User: How does a nanobody grip a surface where exposed hydrophobic side chains sit among charged ones? The target is elongation factor 1-beta from Asgard archaea, possibly a single domain of it.

Target: MGDKRLMAIMKVLPEGTEVDLDKLQENIIKSLPDKFEVIKETFKREYVAFGLEALQFRVFCPDYEGITDELEDLLNKIPNVQRSEMLMMSVTKL

Starting nanobody: QVQLQESGGGLVQAGGSLRLSCAASGSGFSIIAMGWYRQAPGKEREFVAAILSGGRTNYADSVKGRFTISRDNAKNTVYLQMNSLKPEDTAVYYCAVLASSSLSYLYWGQGTQVTVSS

Structure prediction before any mutation:
Amino acid sequence: MGDKRLMAIMKVLPEGTEVDLDKLQENIIKSLPDKFEVIKETFKREYVAFGLEALQFRVFCPDYEGITDELEDLLNKIPNVQRSEMLMMSVTKL
Amino acid sequence: QVQLQESGGGLVQAGGSLRLSCAASGSGFSIIAMGWYRQAPGKEREFVAAILSGGRTNYADSVKGRFTISRDNAKNTVYLQMNSLKPEDTAVYYCAVLASSSLSYLYWGQGTQVTVSS
Repeated sequence: MGDKRLMAIMKVLPEGTEVDLDKLQENIIKSLPDKFEVIKETFKREYVAFGLEALQFRVFCPDYEGITDELEDLLNKIPNVQRSEMLMMSVTKL
Repeated sequence: QVQLQESGGGLVQAGGSLRLSCAASGSGFSIIAMGWYRQAPGKEREFVAAILSGGRTNYADSVKGRFTISRDNAKNTVYLQMNSLKPEDTAVYYCAVLASSSLSYLYWGQGTQVTVSS
């Protein structure tokens, strides 16, 4: 067994319809600490409600207690983020 | 769970006004966004207006300048002021809420009928 990582699927809702989702995607990639490895090819936009689209993407995370809350808290602090939510998490061998 | 109660629908002549209200109740959640959809007979449900927790608003093009959405945060209540009503505004209006419990699920009210006569 090699080192373990978690792979999370995250949904990030912007603060309003005026938010440039391309810039928000760039800010997510820049803002997360190096221990989080965003999989850039997995970004997609998904309609949520009220004319709002969310960014959805996959990210590798270290496997320790509290990592889910830490990741959501970090994403929630990024400018123009209304709310983030972890949709799924699974264990990945490397 | 989120429970929604709409009120304020009715019959009004073209050019008139109505104010819709929607109160959200329940526990264990915070409201991310509240808004309105509408559905006319034989048509799909369509977005009307929404207000986010930060106060930002969004309107369908068909209602911009005529409808105003507002929120009373203390009461978890959203209001839709509908002015210059047209017969094409006739529909069942549904309150909808996006709550902190899930970004993938909207809570829906039962709907209130708005009828605009010519």

Advisor: It has to cover the greasy groups while leaving the polar ones with partners or water. Every structure and binding effect here comes from computation, not experiment. Numbering runs sequentially along each chain, with no antibody scheme. Each round tests a mutation against the reference, the best design so far.

User: What does V to A at position 97 do?

Advisor: It is predicted to be harmless. Either side chain at this CDR3 position only grazes target F50, so trimming it probably costs little. The starting design remains the reference.

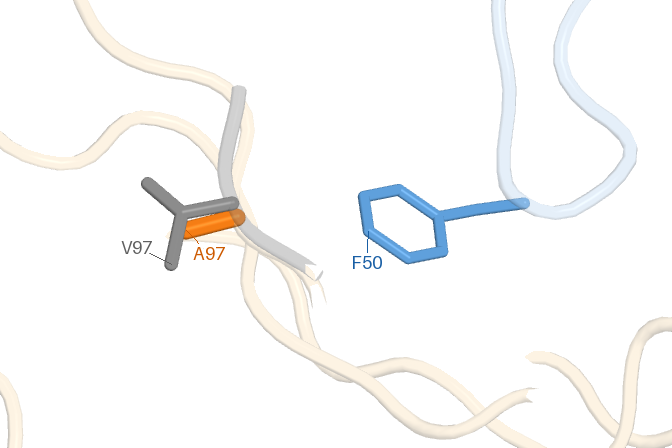
V to A at position 97 near target F50, with the old side chain gray, the new one orange and target residues blue. The close-ups each come from a single predicted structure, whose polar contacts are dashed; the text counts only contacts that most of the models share.

User: And G to Q at position 35, in CDR1?

Advisor: It ranks far lower and is dropped. Binder G35 lies at the edge of target F50, whereas the glutamine variant yields no reliable pose. A long polar side chain may take up room the ring needs.

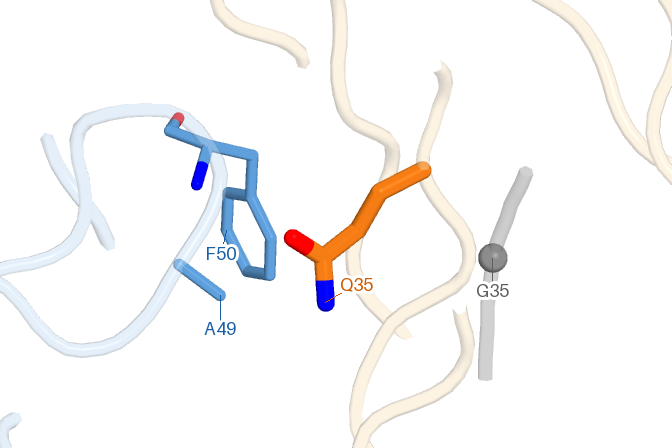
G to Q at position 35, with target A49 and F50.

User: What about L to M at position 103?

Advisor: Methionine underperforms in silico, so leucine stays. This CDR3 leucine rests against target K11, L13, R83, S84 and E85, with a backbone hydrogen bond to E85. Methionine keeps all that and adds a backbone bond to K11, so the contacts don't explain the decline.

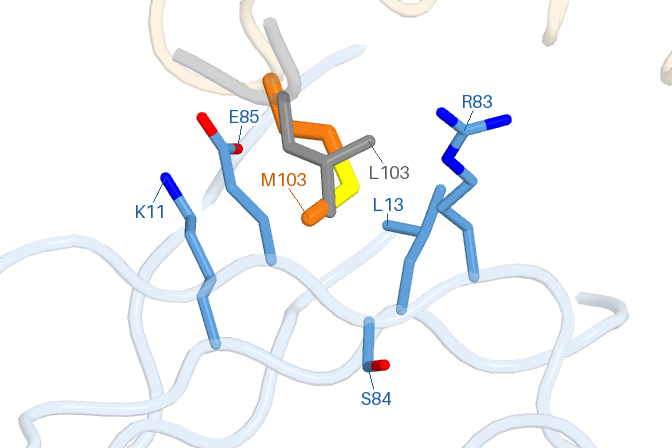
L to M at position 103, with target K11, L13, R83, S84 and E85.

User: How does A to F at position 50 fare?

Advisor: It is predicted to be very harmful and is discarded. The CDR2 alanine sits against target F50. Phenylalanine also reaches target T17 and L52, but its neighbours suffer: binder L52 leaves target L52, binder R56 stops packing against target E18, and binder N58 loses its hydrogen bond to the target F50 backbone. The extra bulk seems to pry CDR2 away.

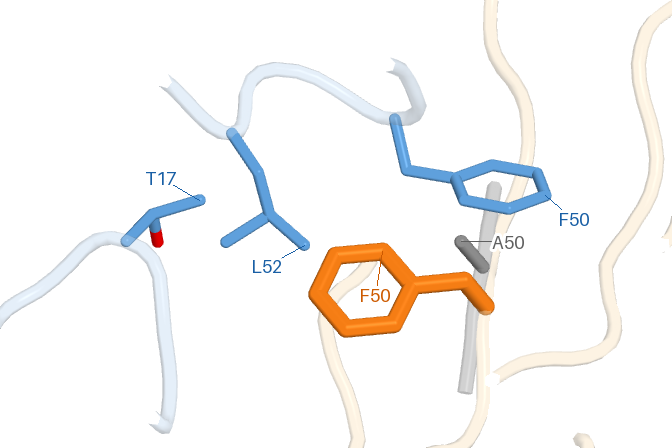
A to F at position 50, with target T17, F50 and L52.

User: S to D at position 104?

Advisor: That ranks lower, and serine stays. The CDR3 serine hydrogen-bonds to target K11. Aspartate makes a salt bridge there, but brings negative charge near target E85, and binder L103 loses contact with target R83. Repulsion may outweigh the new pairing.

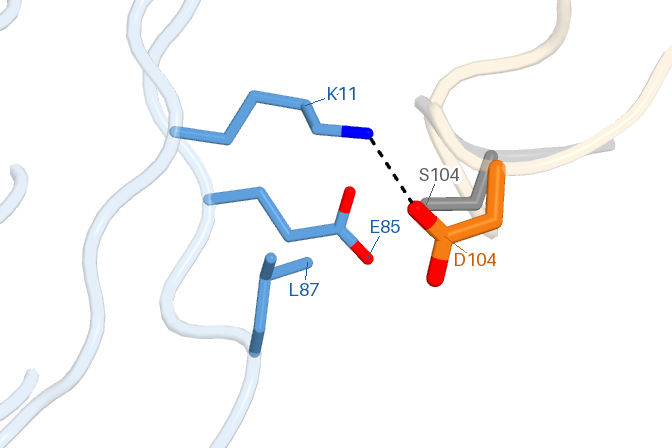
S to D at position 104, with target K11, E85 and L87.

User: What happens with L to M at position 106?

Advisor: It underperforms in silico and is not kept. Both side chains lie against target A49 and F50 from CDR3, so the contacts offer no explanation. Methionine's greater flexibility is one possible cost.

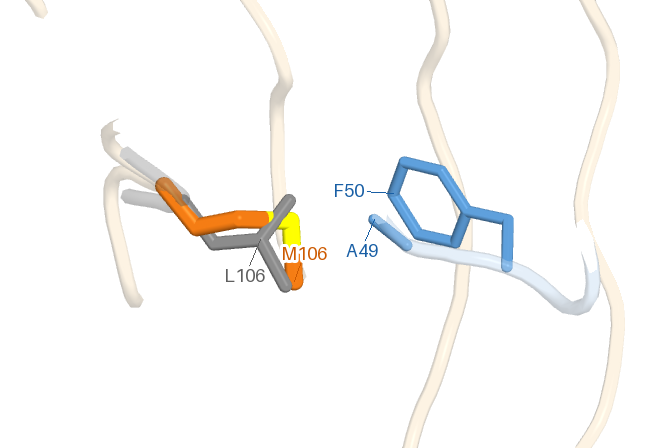
L to M at position 106, with target A49 and F50.

User: And S to Q at position 102?

Advisor: The mutation is predicted to be harmful, leaving the reference unchanged. Both residues merely brush target E85, but with glutamine the adjacent binder L103 no longer rests on target K11. The longer side chain may nudge CDR3.

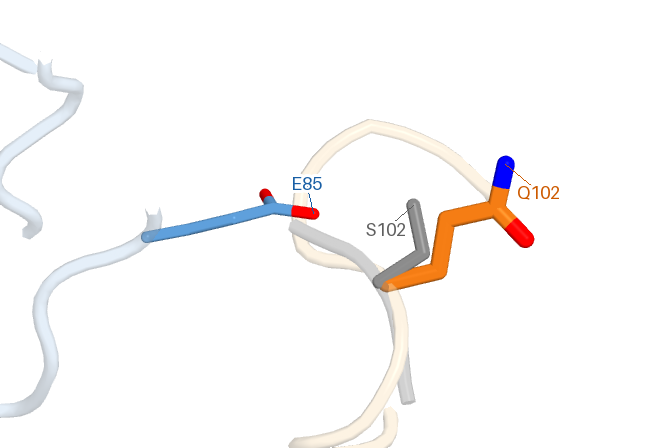
S to Q at position 102, with target E85.

User: What about A to I at position 33?

Advisor: It ranks about level, so alanine stays. Both contact target F50 from CDR1. There appears to be room for a larger aliphatic group, but it finds no new partner.

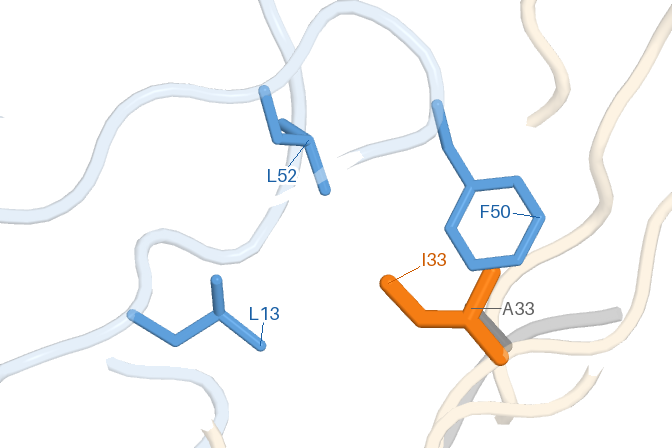
A to I at position 33, with target L13, F50 and L52.

User: How does S to G at position 104 do?

Advisor: Glycine ranks lower and is set aside. Without the hydroxyl, the hydrogen bond to target K11 fades to a marginal touch. Together with the aspartate result, this suggests a neutral polar partner suits that lysine.

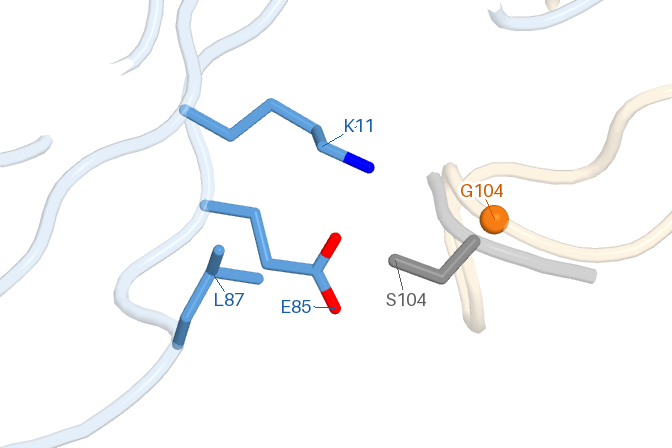
S to G at position 104, with target K11, E85 and L87.

User: A to E at position 50?

Advisor: It underperforms badly in silico and is dropped. Alanine's contact with target F50 gives way to a complex that cannot be modelled with confidence. Glutamate plausibly crowds the spot, as phenylalanine seems to, while also placing a charge against a hydrophobic ring.

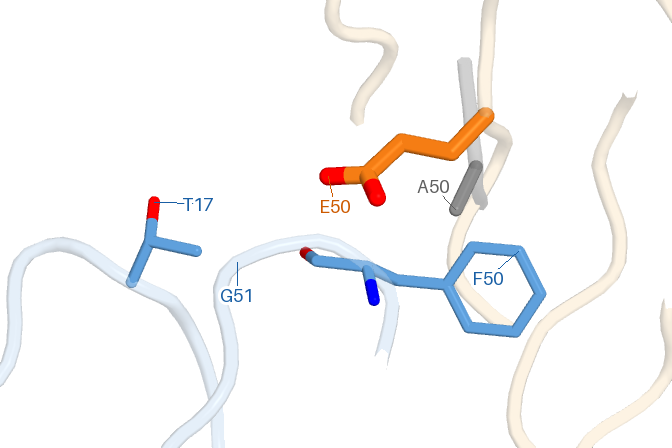
A to E at position 50, with target T17, F50 and G51.

User: What does L to I at position 98 do?

Advisor: It is predicted to be harmless, with no clear gain, so leucine stays. Moving the branch point shifts this CDR3 residue from target V48 to target F50, apparently an even trade of hydrophobic contacts.

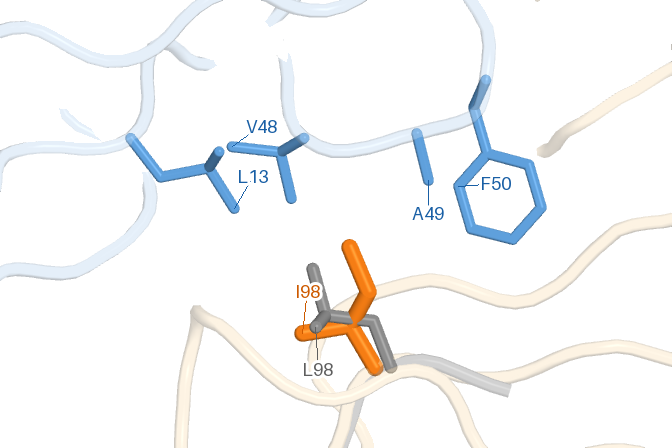
L to I at position 98, with target L13, V48, A49 and F50.

User: And L to Y at position 52?

Advisor: Tyrosine outperforms leucine in silico and enters the reference. The CDR2 leucine contacts target E15 and L52. Tyrosine keeps target L52, lies against G16 and hydrogen-bonds to the target F50 backbone. Binder S53 also gains packing and a backbone hydrogen bond with target Q82, and binder R56 bonds to target N80. A flat ring with a polar tip seems to suit this mix of greasy surface and exposed backbone.

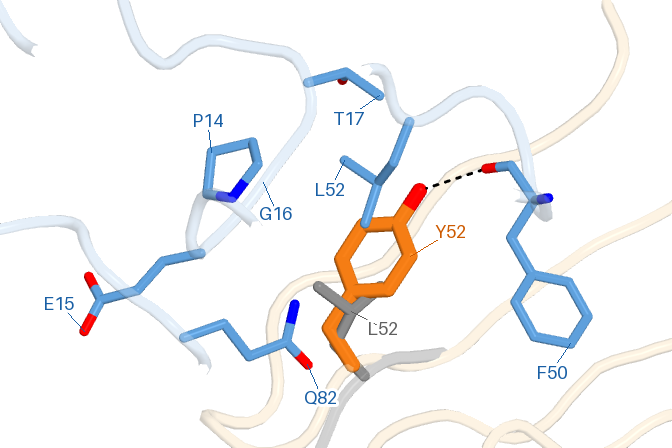
L to Y at position 52, with target E15, G16, F50, L52 and Q82.

User: What about Y to V at position 52?

Advisor: It ranks far lower, so tyrosine stays. Valine contacts only target Q82, giving up target G16, L52 and the bond to the F50 backbone. Binder S53 loses its added contacts with Q82 too. Valine is probably too short to span this patch.

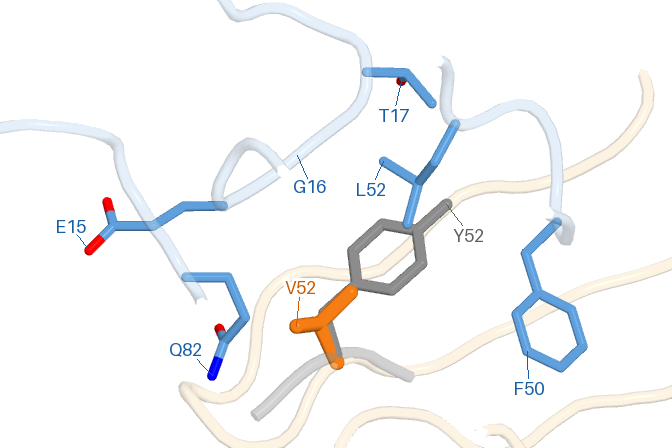
Y to V at position 52, with target G16, F50, L52 and Q82.

User: How does S to K at position 104 fare?

Advisor: It is predicted to be harmful and is not adopted. Lysine only skims target K11 and L87, and a positive side chain is a poor partner for K11. Like aspartate and glycine, it lacks serine's neutral hydrogen bond, which may be the common cause.

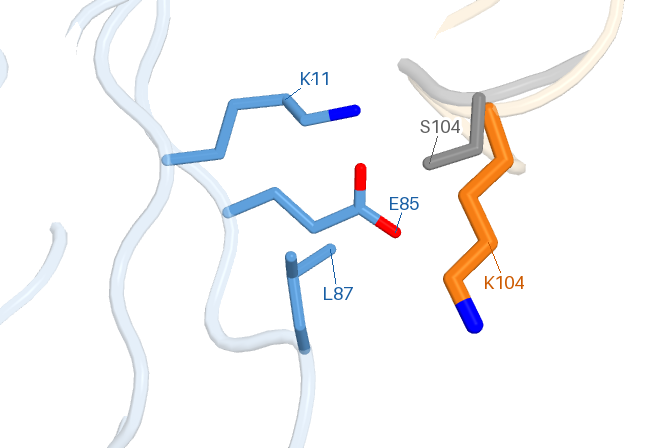
S to K at position 104, with target K11, E85 and L87.

User: And L to I at position 98, now alongside binder Y52?

Advisor: Here it is predicted to be helpful and joins the reference. The contact again moves from target V48 to F50, so that shift alone doesn't explain the different outcome. Perhaps binder Y52 steadies the F50 loop, making contact with it more valuable.

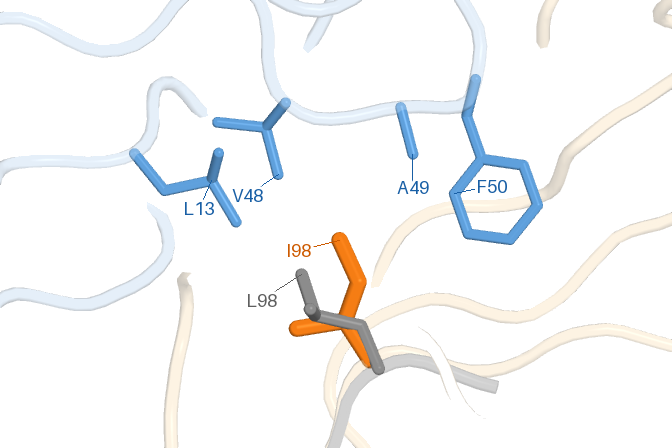
L to I at position 98, with target L13, V48, A49 and F50.

User: What does A to W at position 50 do?

Advisor: Tryptophan ranks far lower and is discarded. Alanine fits against target F50, while this variant has no dependable pose. All three larger replacements fare badly, which suggests too little space.

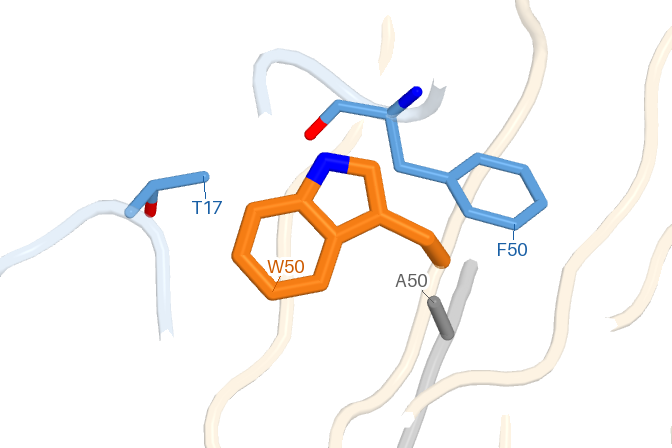
A to W at position 50, with target T17 and F50.

User: Which design is best overall, and what does this target want?

Advisor: The best combines L to Y at position 52 with L to I at position 98. It ranks far higher than the start, with a confidently predicted interface.

Final nanobody: QVQLQESGGGLVQAGGSLRLSCAASGSGFSIIAMGWYRQAPGKEREFVAAIYSGGRTNYADSVKGRFTISRDNAKNTVYLQMNSLKPEDTAVYYCAVIASSSLSYLYWGQGTQVTVSS

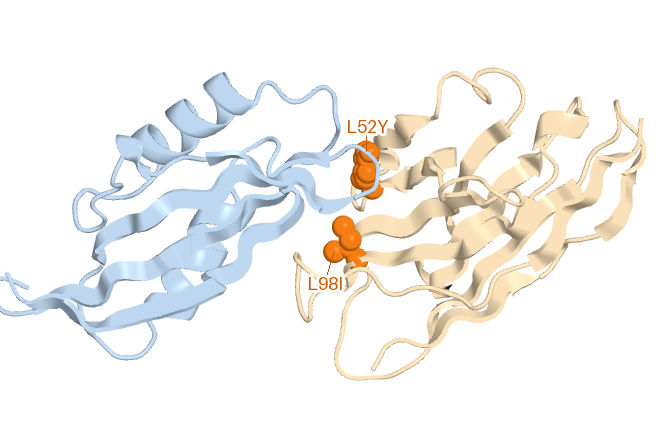
The whole final complex, target pale blue and binder pale orange, with the side chains changed at positions 52 and 98 as orange spheres.

The predictions favor a snug hydrophobic pocket for target F50, lined by binder A33, Y37, F47, A50, Y52, A96, I98 and L106, with Y37, Y52 and N58 hydrogen-bonding to its backbone. They favor glycine at binder position 35, alanine at 50, tyrosine at 52 and, with that tyrosine, isoleucine at 98. Positions 33 and 97 tolerate the aliphatic swaps tried.

Around the pocket, the modelled interface pairs binder R56 with target E15 and E18, and binder S53 with target Q82. Binder L103 covers target L13 and the R83 to E85 strand, and a neutral S104 meets target K11. The predictions weigh against bulk at binder position 50, glutamine at 35 or 102, valine at 52, methionine at 103 or 106, and charge or loss of the hydroxyl at 104.